Researcher: The target is ribonuclease P protein component 4 from archaea, part of the enzyme that trims precursor tRNA. The site is a helical face where hydrophobic side chains lie among arginines. The binder is an 86-residue minibinder.

Target sequence: MGKRQKKGDKLVVQERISRLFSLSRRVFKESPELSNRYVKLARDLGMRFRVKIPTKYKKEYCKKCHTYLKPGVSSKIRLSQNRQSKVMVSCLACGNIMRYPYSREKEKA

Starting binder: QSRLLDILLEPLMILLDIAIRFDDKEYYKYAEEAYNEVRKLFEKMKDAGYDPAIEMRKNGGKYYFFNNSSDMENFLRIIEKEFEKQ

The predicted pose of the binder on its target:
């Protein structure tokens, strides 16, 4: 395991995770492959050091292949027509479909 | 493109910091992979007749203060030695 973790070590890892997500967004146009790698590295850091990924990043990237989800470029958004409406986000890179409750994302009338 | 060198340096420094801080052999491996990508691009730019240090400064990179390619070469060799400790 190496050196003993000091207090604040999780805060350092959390900061590094944020930098990796920021870098992923900066590089997406130039190299989608590097963008995906940086997301994977950020998620690996969180798992390795038990640091939670902020929710805002979780929805920006495919849960399966880590690609940045940009509507009309790498993702497609659809509304389900079931009894309960859901937002469906399809990753065009790997085909994964992510479903989010409609009532969670929209205010109830 | 010429901004790619800055982009490759940042994850190298992040991964190496994590590897050293936590003495984590897996992250030394990840840092070394990132270093190899930086080294490859550095050499490619020199072979193409560019000074990688100057091109990186023009693009506003995070590690933009290398006076010339020799300074950057020395920096990269210092980083390389961290992997030899493994």

Modeller: All the structures and binding effects we discuss are computed, not measured. Each candidate makes swaps in the binder and is compared with the current lead, initially the starting design.

Researcher: What about Phe22 to Leu with Tyr27 to Phe? Phe22 rests on target Asp9, Val13 and Phe49. Tyr27 lies against target Leu45 and hydrogen-bonds to its backbone.

Modeller: Predicted affinity falls sharply, and no reliable pose emerges. Losing either the ring at 22 or the hydroxyl at 27 could be responsible.

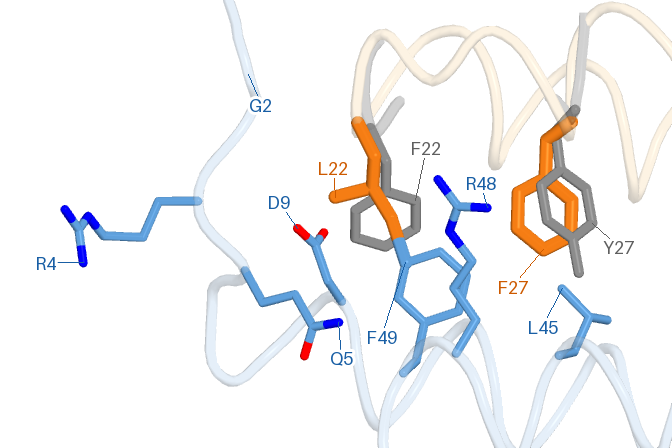
Phe22 to Leu and Tyr27 to Phe near target Asp9, Leu45 and Phe49, with old side chains gray, new ones orange and target residues blue. Here and below, any dashes link polar atoms that lie close in one sampled model; some don't hold up in repeat predictions, and the text doesn't count them.

Researcher: And Glu10 to Tyr with Glu37 to Ala? Glu10 forms salt bridges with target Arg19 and Arg26 and touches Leu23; Glu37 pairs with target Arg37.

Modeller: The pair is predicted to impair binding severely, leaving the binder's placement uncertain. Both swaps remove negative charge facing arginines, a plausible cause.

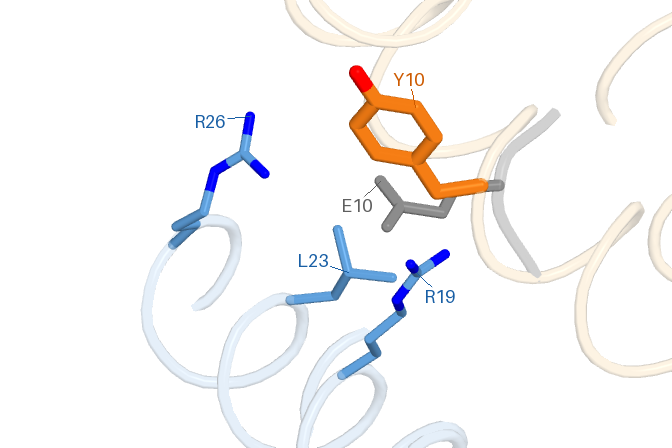
Glu10 to Tyr beside target Arg19, Leu23 and Arg26.

Researcher: Ile14 sits against target Arg16, Arg19 and Leu20, and Ile18 against Arg16, Leu45 and Phe49. What of Ile14 to Tyr with Ile18 to Leu?

Modeller: Predicted affinity falls steeply, with no dependable pose. Tyrosine may be too bulky, or leucine may branch in the wrong place.

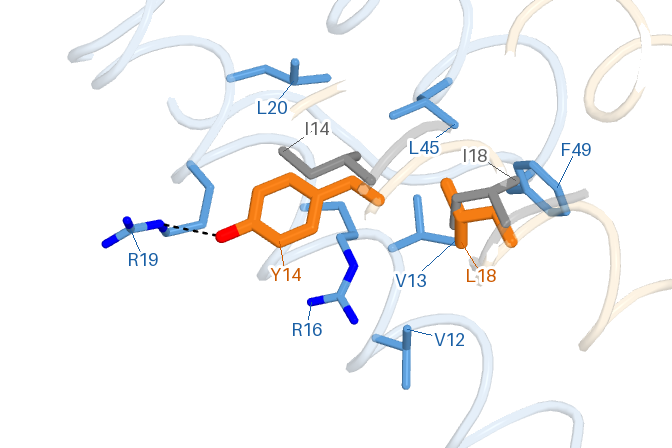
Ile14 to Tyr and Ile18 to Leu near target Arg16, Leu20 and Phe49.

Researcher: How about Leu8 to Ile, where the leucine touches target Leu34, plus Phe22 to Tyr at the Val13 and Phe49 patch?

Modeller: That is predicted to impair binding, and the pose is unresolved. The added hydroxyl might suit that greasy patch poorly, though Ile8 could also contribute.

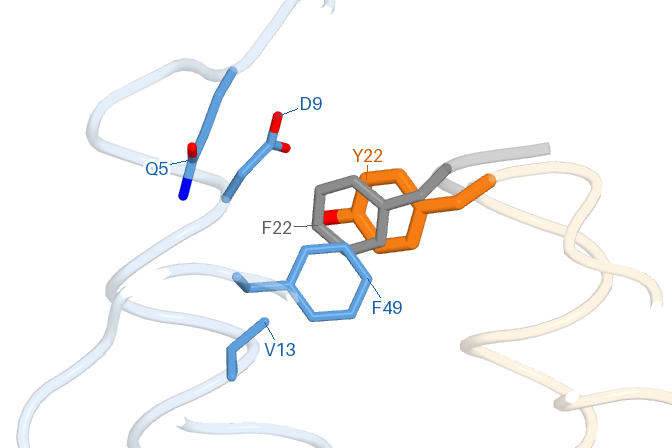
Phe22 to Tyr near target Asp9, Val13 and Phe49.

Researcher: Ile78, in the binder's fourth helix, has no lasting target contact. What does Ile78 to Lys do?

Modeller: Predicted affinity rises, and this becomes the current lead. Lys78 also stays off the target, so contacts don't explain the gain.

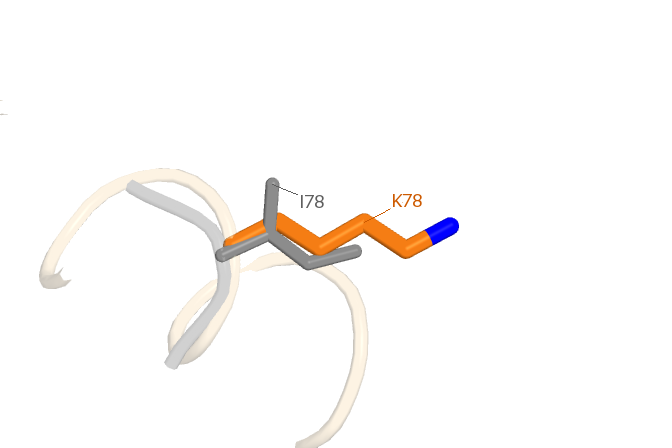
Ile78 to Lys, with no target residue close enough to draw.

Researcher: Pro11 nestles against target Leu23 and Tyr38, while Asp17 pairs with Arg16. Suppose we take Pro11 to Trp and Asp17 to Trp?

Modeller: Predicted affinity falls a long way, and no convincing complex forms. Big rings probably crowd the interface, and Arg16 would lose its acidic partner.

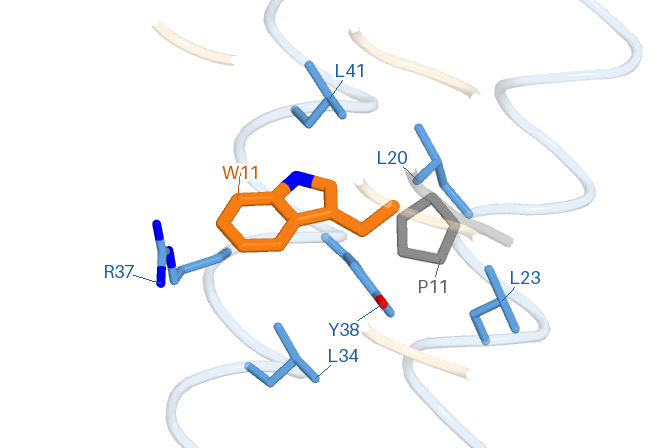
Pro11 to Trp among target Leu23, Tyr38 and Leu41.

Researcher: What about Glu10 to Asp with Glu37 to Tyr? Glu10 bridges target Arg19 and Arg26, while Glu37 now only grazes Arg37.

Modeller: Together they are predicted to impair binding. Asp10 still touches target Leu23 but loses the salt bridges, and Tyr37 finds no regular partner. The shorter acid may lack reach.

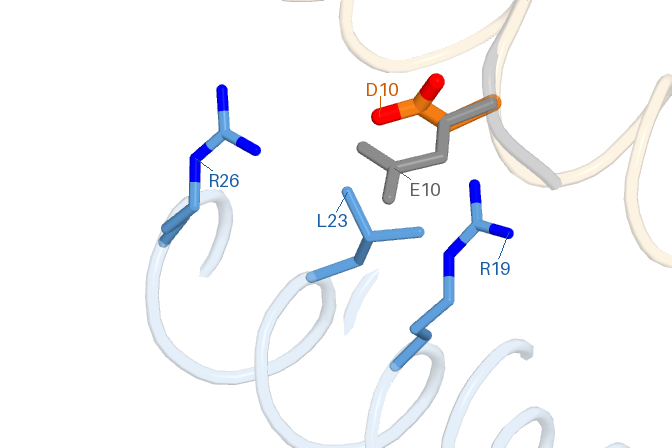
Glu10 to Asp beside target Arg19, Leu23 and Arg26.

Researcher: And Ile18 to Phe with Asp24 to Trp? Ile18 meets target Arg16, Leu45 and Phe49; Asp24, in a loop, pairs with Arg48.

Modeller: There is a large fall in predicted affinity, without a trustworthy pose. Crowding at 18 and the lost charge at 24 are both possible causes.

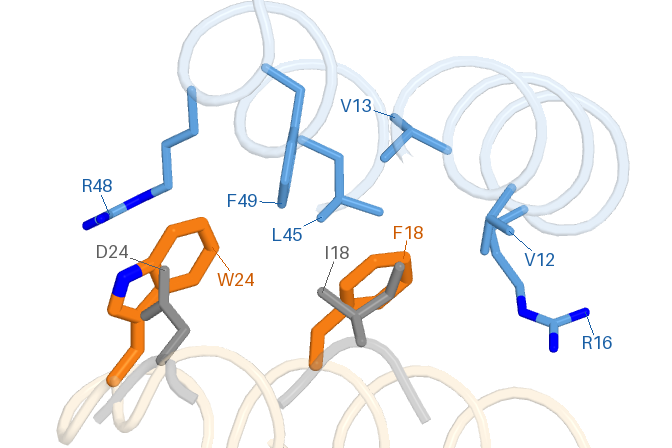
Ile18 to Phe and Asp24 to Trp near target Leu45, Arg48 and Phe49.

Researcher: Phe22 covers target Val13 and Phe49, and Tyr30 leans on Leu41. How do Phe22 to Ser and Tyr30 to Ala fare?

Modeller: They are predicted to impair binding greatly, and the binder has no clear placement. Removing both rings likely leaves hydrophobic target surface uncovered.

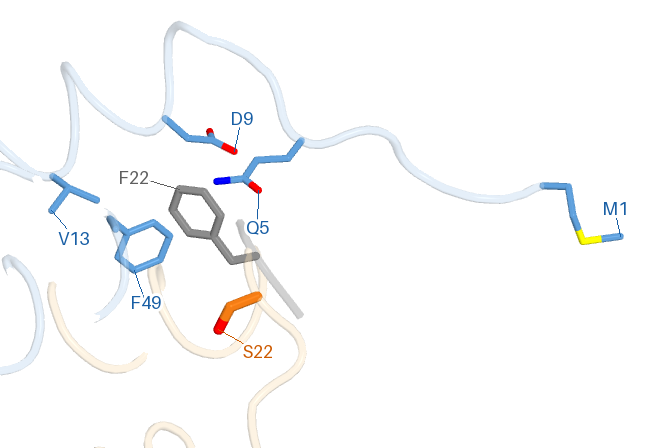
Phe22 to Ser near target Asp9, Val13 and Phe49.

Researcher: Consider Glu26 to Lys with Phe83 to Ile. Glu26 has a salt bridge to target Arg48; Phe83 has no regular target contact.

Modeller: Predicted affinity rises, so both swaps join the current lead. Neither new residue holds a steady contact, but binder Tyr30 gains a hydrogen bond to target Asp44. The Glu26 bridge seems dispensable, though neither swap can take the credit alone.

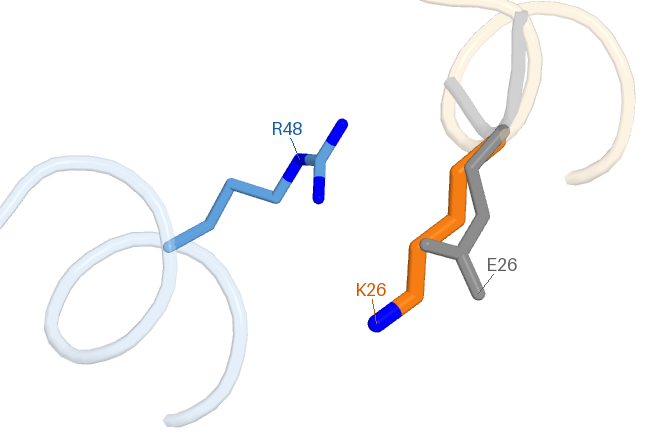
Glu26 to Lys beside target Arg48.

Researcher: What about Gln1 to Asn, off the interface, with Ile14 to Leu, against target Arg16, Arg19 and Leu20?

Modeller: Predicted affinity holds level, and the current lead stays. Leu14 keeps those partners, presumably because it is similar in size and greasiness. Target Asp44 trades binder Tyr30 for Lys26 and Tyr27.

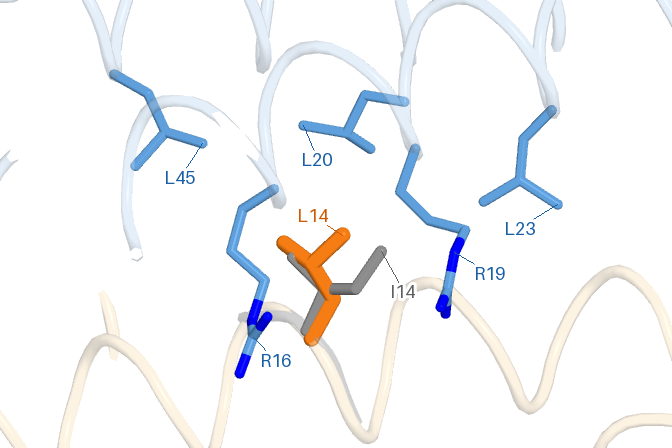
Ile14 to Leu near target Arg16, Arg19 and Leu20.

Researcher: And Phe22 to Glu with Tyr27 to Leu? Both rings touch target Phe49, and Tyr27 also contacts Arg48 and Leu45, including the latter's backbone.

Modeller: Predicted affinity falls heavily, with no credible pose. Glutamate would bring charge to a greasy patch beside target Asp9, and leucine cannot make tyrosine's hydrogen bond.

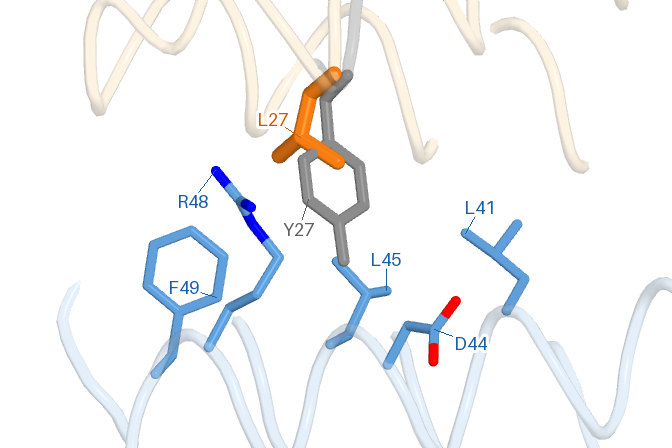
Tyr27 to Leu near target Leu45, Arg48 and Phe49.

Researcher: Ile7 touches target Val27, and Ile14 lies on Arg16, Arg19 and Leu20. What of Ile7 to Val with Ile14 to Met?

Modeller: Predicted affinity is about unchanged, so neither is kept. Val7 meets target Leu23, and its backbone hydrogen-bonds to Tyr38. Met14 keeps the same neighbours, suggesting that a flexible hydrophobic chain also fits.

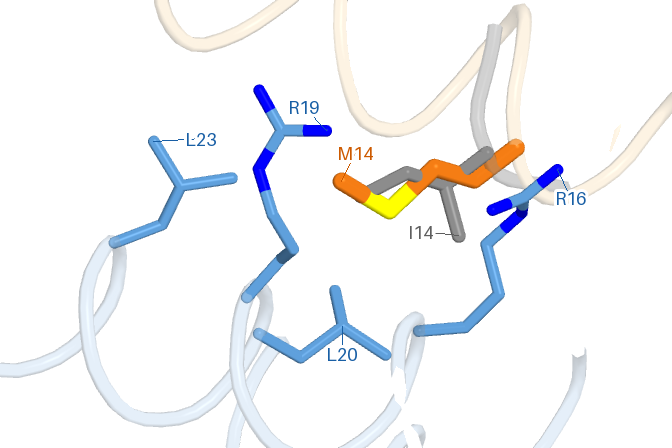
Ile14 to Met near target Arg16, Arg19 and Leu20.

Researcher: What if Glu10 to Asp accompanies Phe22 to Leu? In the current lead, Glu10 contacts target Arg19 and Leu23, and Phe22 contacts Asp9, Val13 and Phe49.

Modeller: That is predicted to impair binding badly. Asp10 keeps its partners, salt bridge included, but Leu22 leaves Asp9 and Val13 for Arg48 while retaining Phe49. Binder Ile14 and Ile18 also lose some packing. I suspect the missing ring, though it isn't isolated.

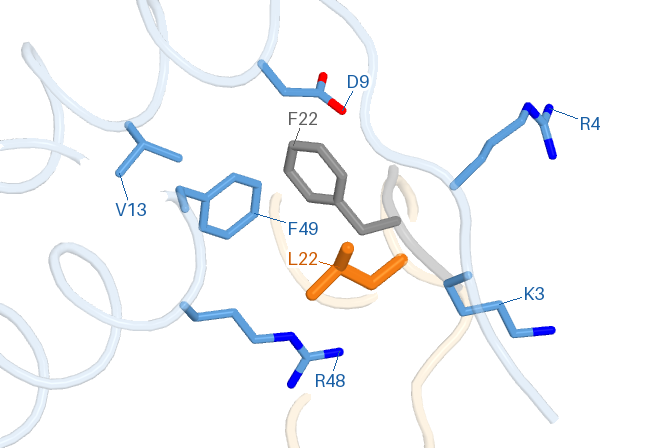
Phe22 to Leu near target Val13, Arg48 and Phe49.

Researcher: How about Leu4 to Ile with Glu10 to Tyr? Leu4 just brushes target Leu34, and Glu10 pairs with Arg19.

Modeller: Predicted affinity falls. Ile4 remains peripheral, while Tyr10 touches target Leu23 without the salt bridge. That lost pairing probably matters, despite a new one between binder Arg3 and target Glu30.

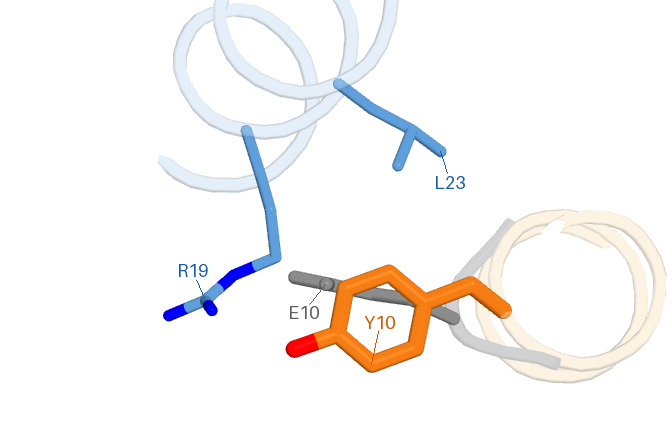
Glu10 to Tyr beside target Arg19 and Leu23.

Researcher: Leu15 sits on target Leu41, and Asp23 has no stable partner on the target. What about Leu15 to Tyr with Asp23 to Trp?

Modeller: A steep fall in predicted affinity follows, and the pose is uncertain. Tyrosine may overfill the space at Leu41, or tryptophan may disturb the binder's loop.

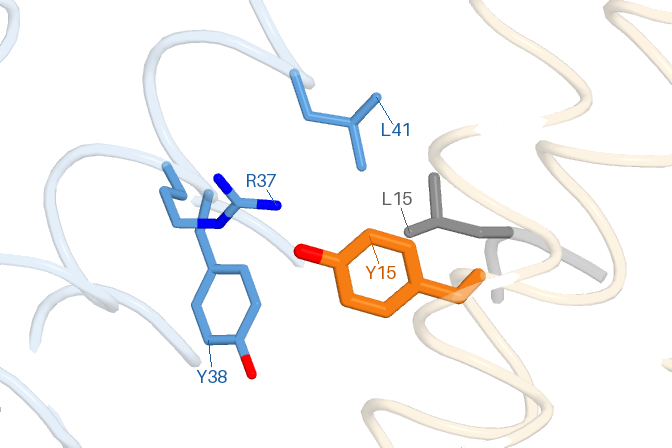
Leu15 to Tyr near target Arg37, Tyr38 and Leu41.

Researcher: And Ile79 to Val, at a fourth-helix position with no persistent target contact?

Modeller: Predicted affinity hardly moves, and the swap is dropped. Val79 stays off the target too. Small gains elsewhere, such as binder Lys26 against target Arg48, bring no evident benefit.

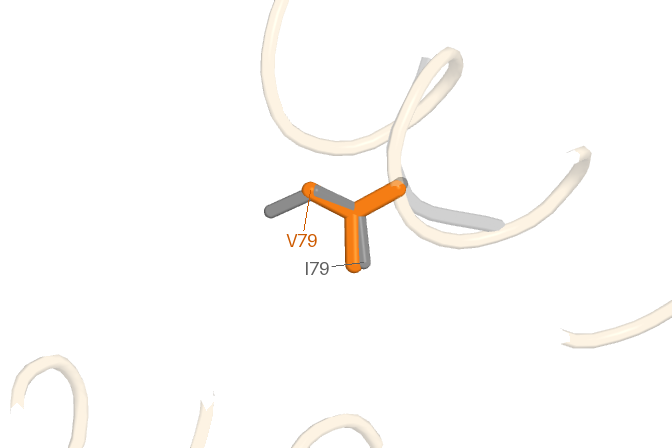
Ile79 to Val, with no target residue within drawing range.

Researcher: Leu8 touches target Leu34, and Pro11 touches Leu23 and Tyr38. What do Leu8 to Gln and Pro11 to Asn give?

Modeller: They are predicted to improve binding, and both enter the current lead. Gln8 keeps Leu34 and Asn11 keeps Tyr38. Binder Asp6 gains a salt bridge to target Arg26, and Ile7 reaches Leu23 and Arg26, although Tyr30 loses its bond to Asp44. Replacing proline may let the first helix settle differently, but the swaps' effects can't be separated.

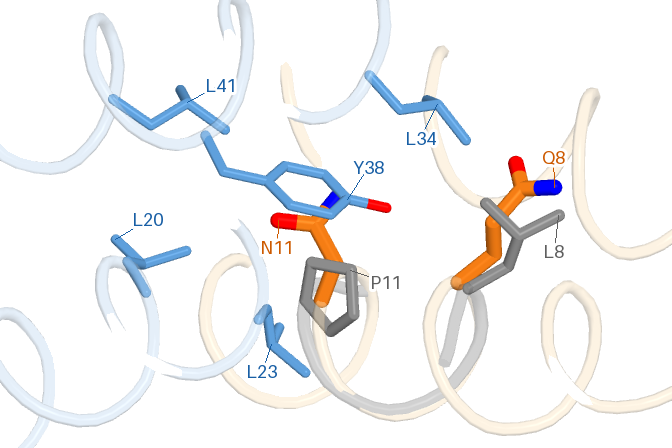
Leu8 to Gln and Pro11 to Asn near target Leu23, Leu34 and Tyr38.

Researcher: What about Leu15 to Arg with Asp24 to Leu? Leu15 rests on target Leu41, and Asp24 pairs with Arg48.

Modeller: Predicted affinity falls drastically, and no reliable pose remains. Likely costs are a charge on a hydrophobic contact and a lost salt bridge.

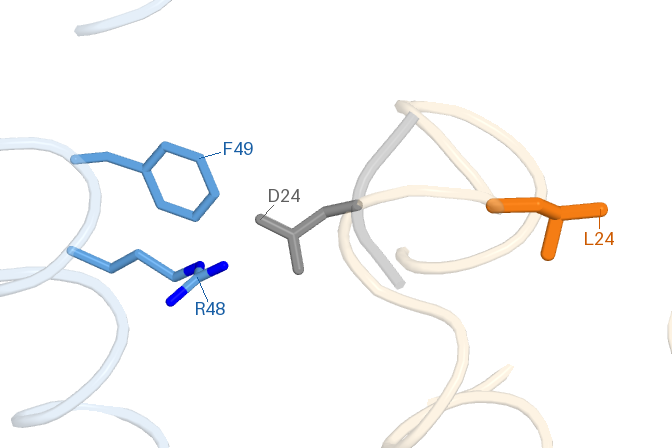
Asp24 to Leu near target Arg48 and Phe49, with the variant laid onto the earlier design's pose.

Researcher: Which design comes out best overall?

Modeller: The one carrying Leu8 to Gln, Pro11 to Asn, Glu26 to Lys, Ile78 to Lys and Phe83 to Ile. Its predicted affinity is far above the start's, and its interface is modelled with confidence.

Final binder: QSRLLDIQLENLMILLDIAIRFDDKKYYKYAEEAYNEVRKLFEKMKDAGYDPAIEMRKNGGKYYFFNNSSDMENFLRKIEKEIEKQ

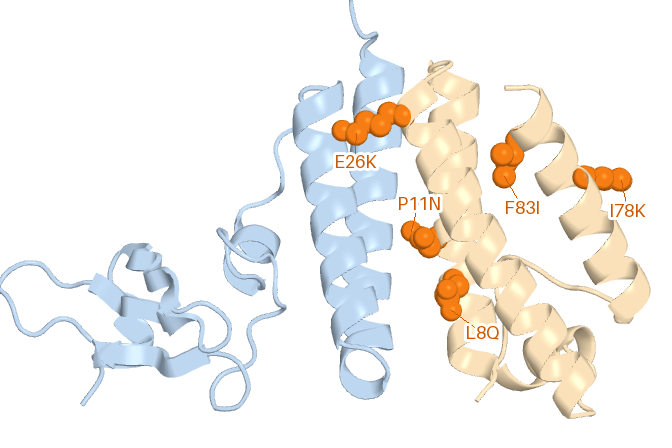
The final complex, with the target pale blue, the binder pale orange and side chains that differ from the start as orange spheres.

Researcher: So what does this target want from a binder?

Modeller: The predictions favor a hydrophobic strip edged with acids. On the binder, position 14 takes isoleucine, leucine or methionine against target Leu20 and the neighbouring arginine stems. Leu15 and Tyr30 cover target Leu41, while Ile18, Phe22 and Tyr27 gather around Phe49, with Tyr27 also hydrogen-bonding to Asp44 and the Leu45 backbone.

Around that strip, they favor binder Glu10 facing target Arg19 and Arg26, Asp6 facing Arg26, Asp17 facing Arg16 and Asp24 facing Arg48. Binder positions 8 and 11 accept polar amides, and Lys26 can pair with target Asp44.

They argue against replacing Phe22 or Tyr27, shortening or neutralizing Glu10, removing the acid at 17 or 24, and putting large rings at 11, 14, 15 or 18. Those warnings all come from paired swaps, so each position's share remains an inference.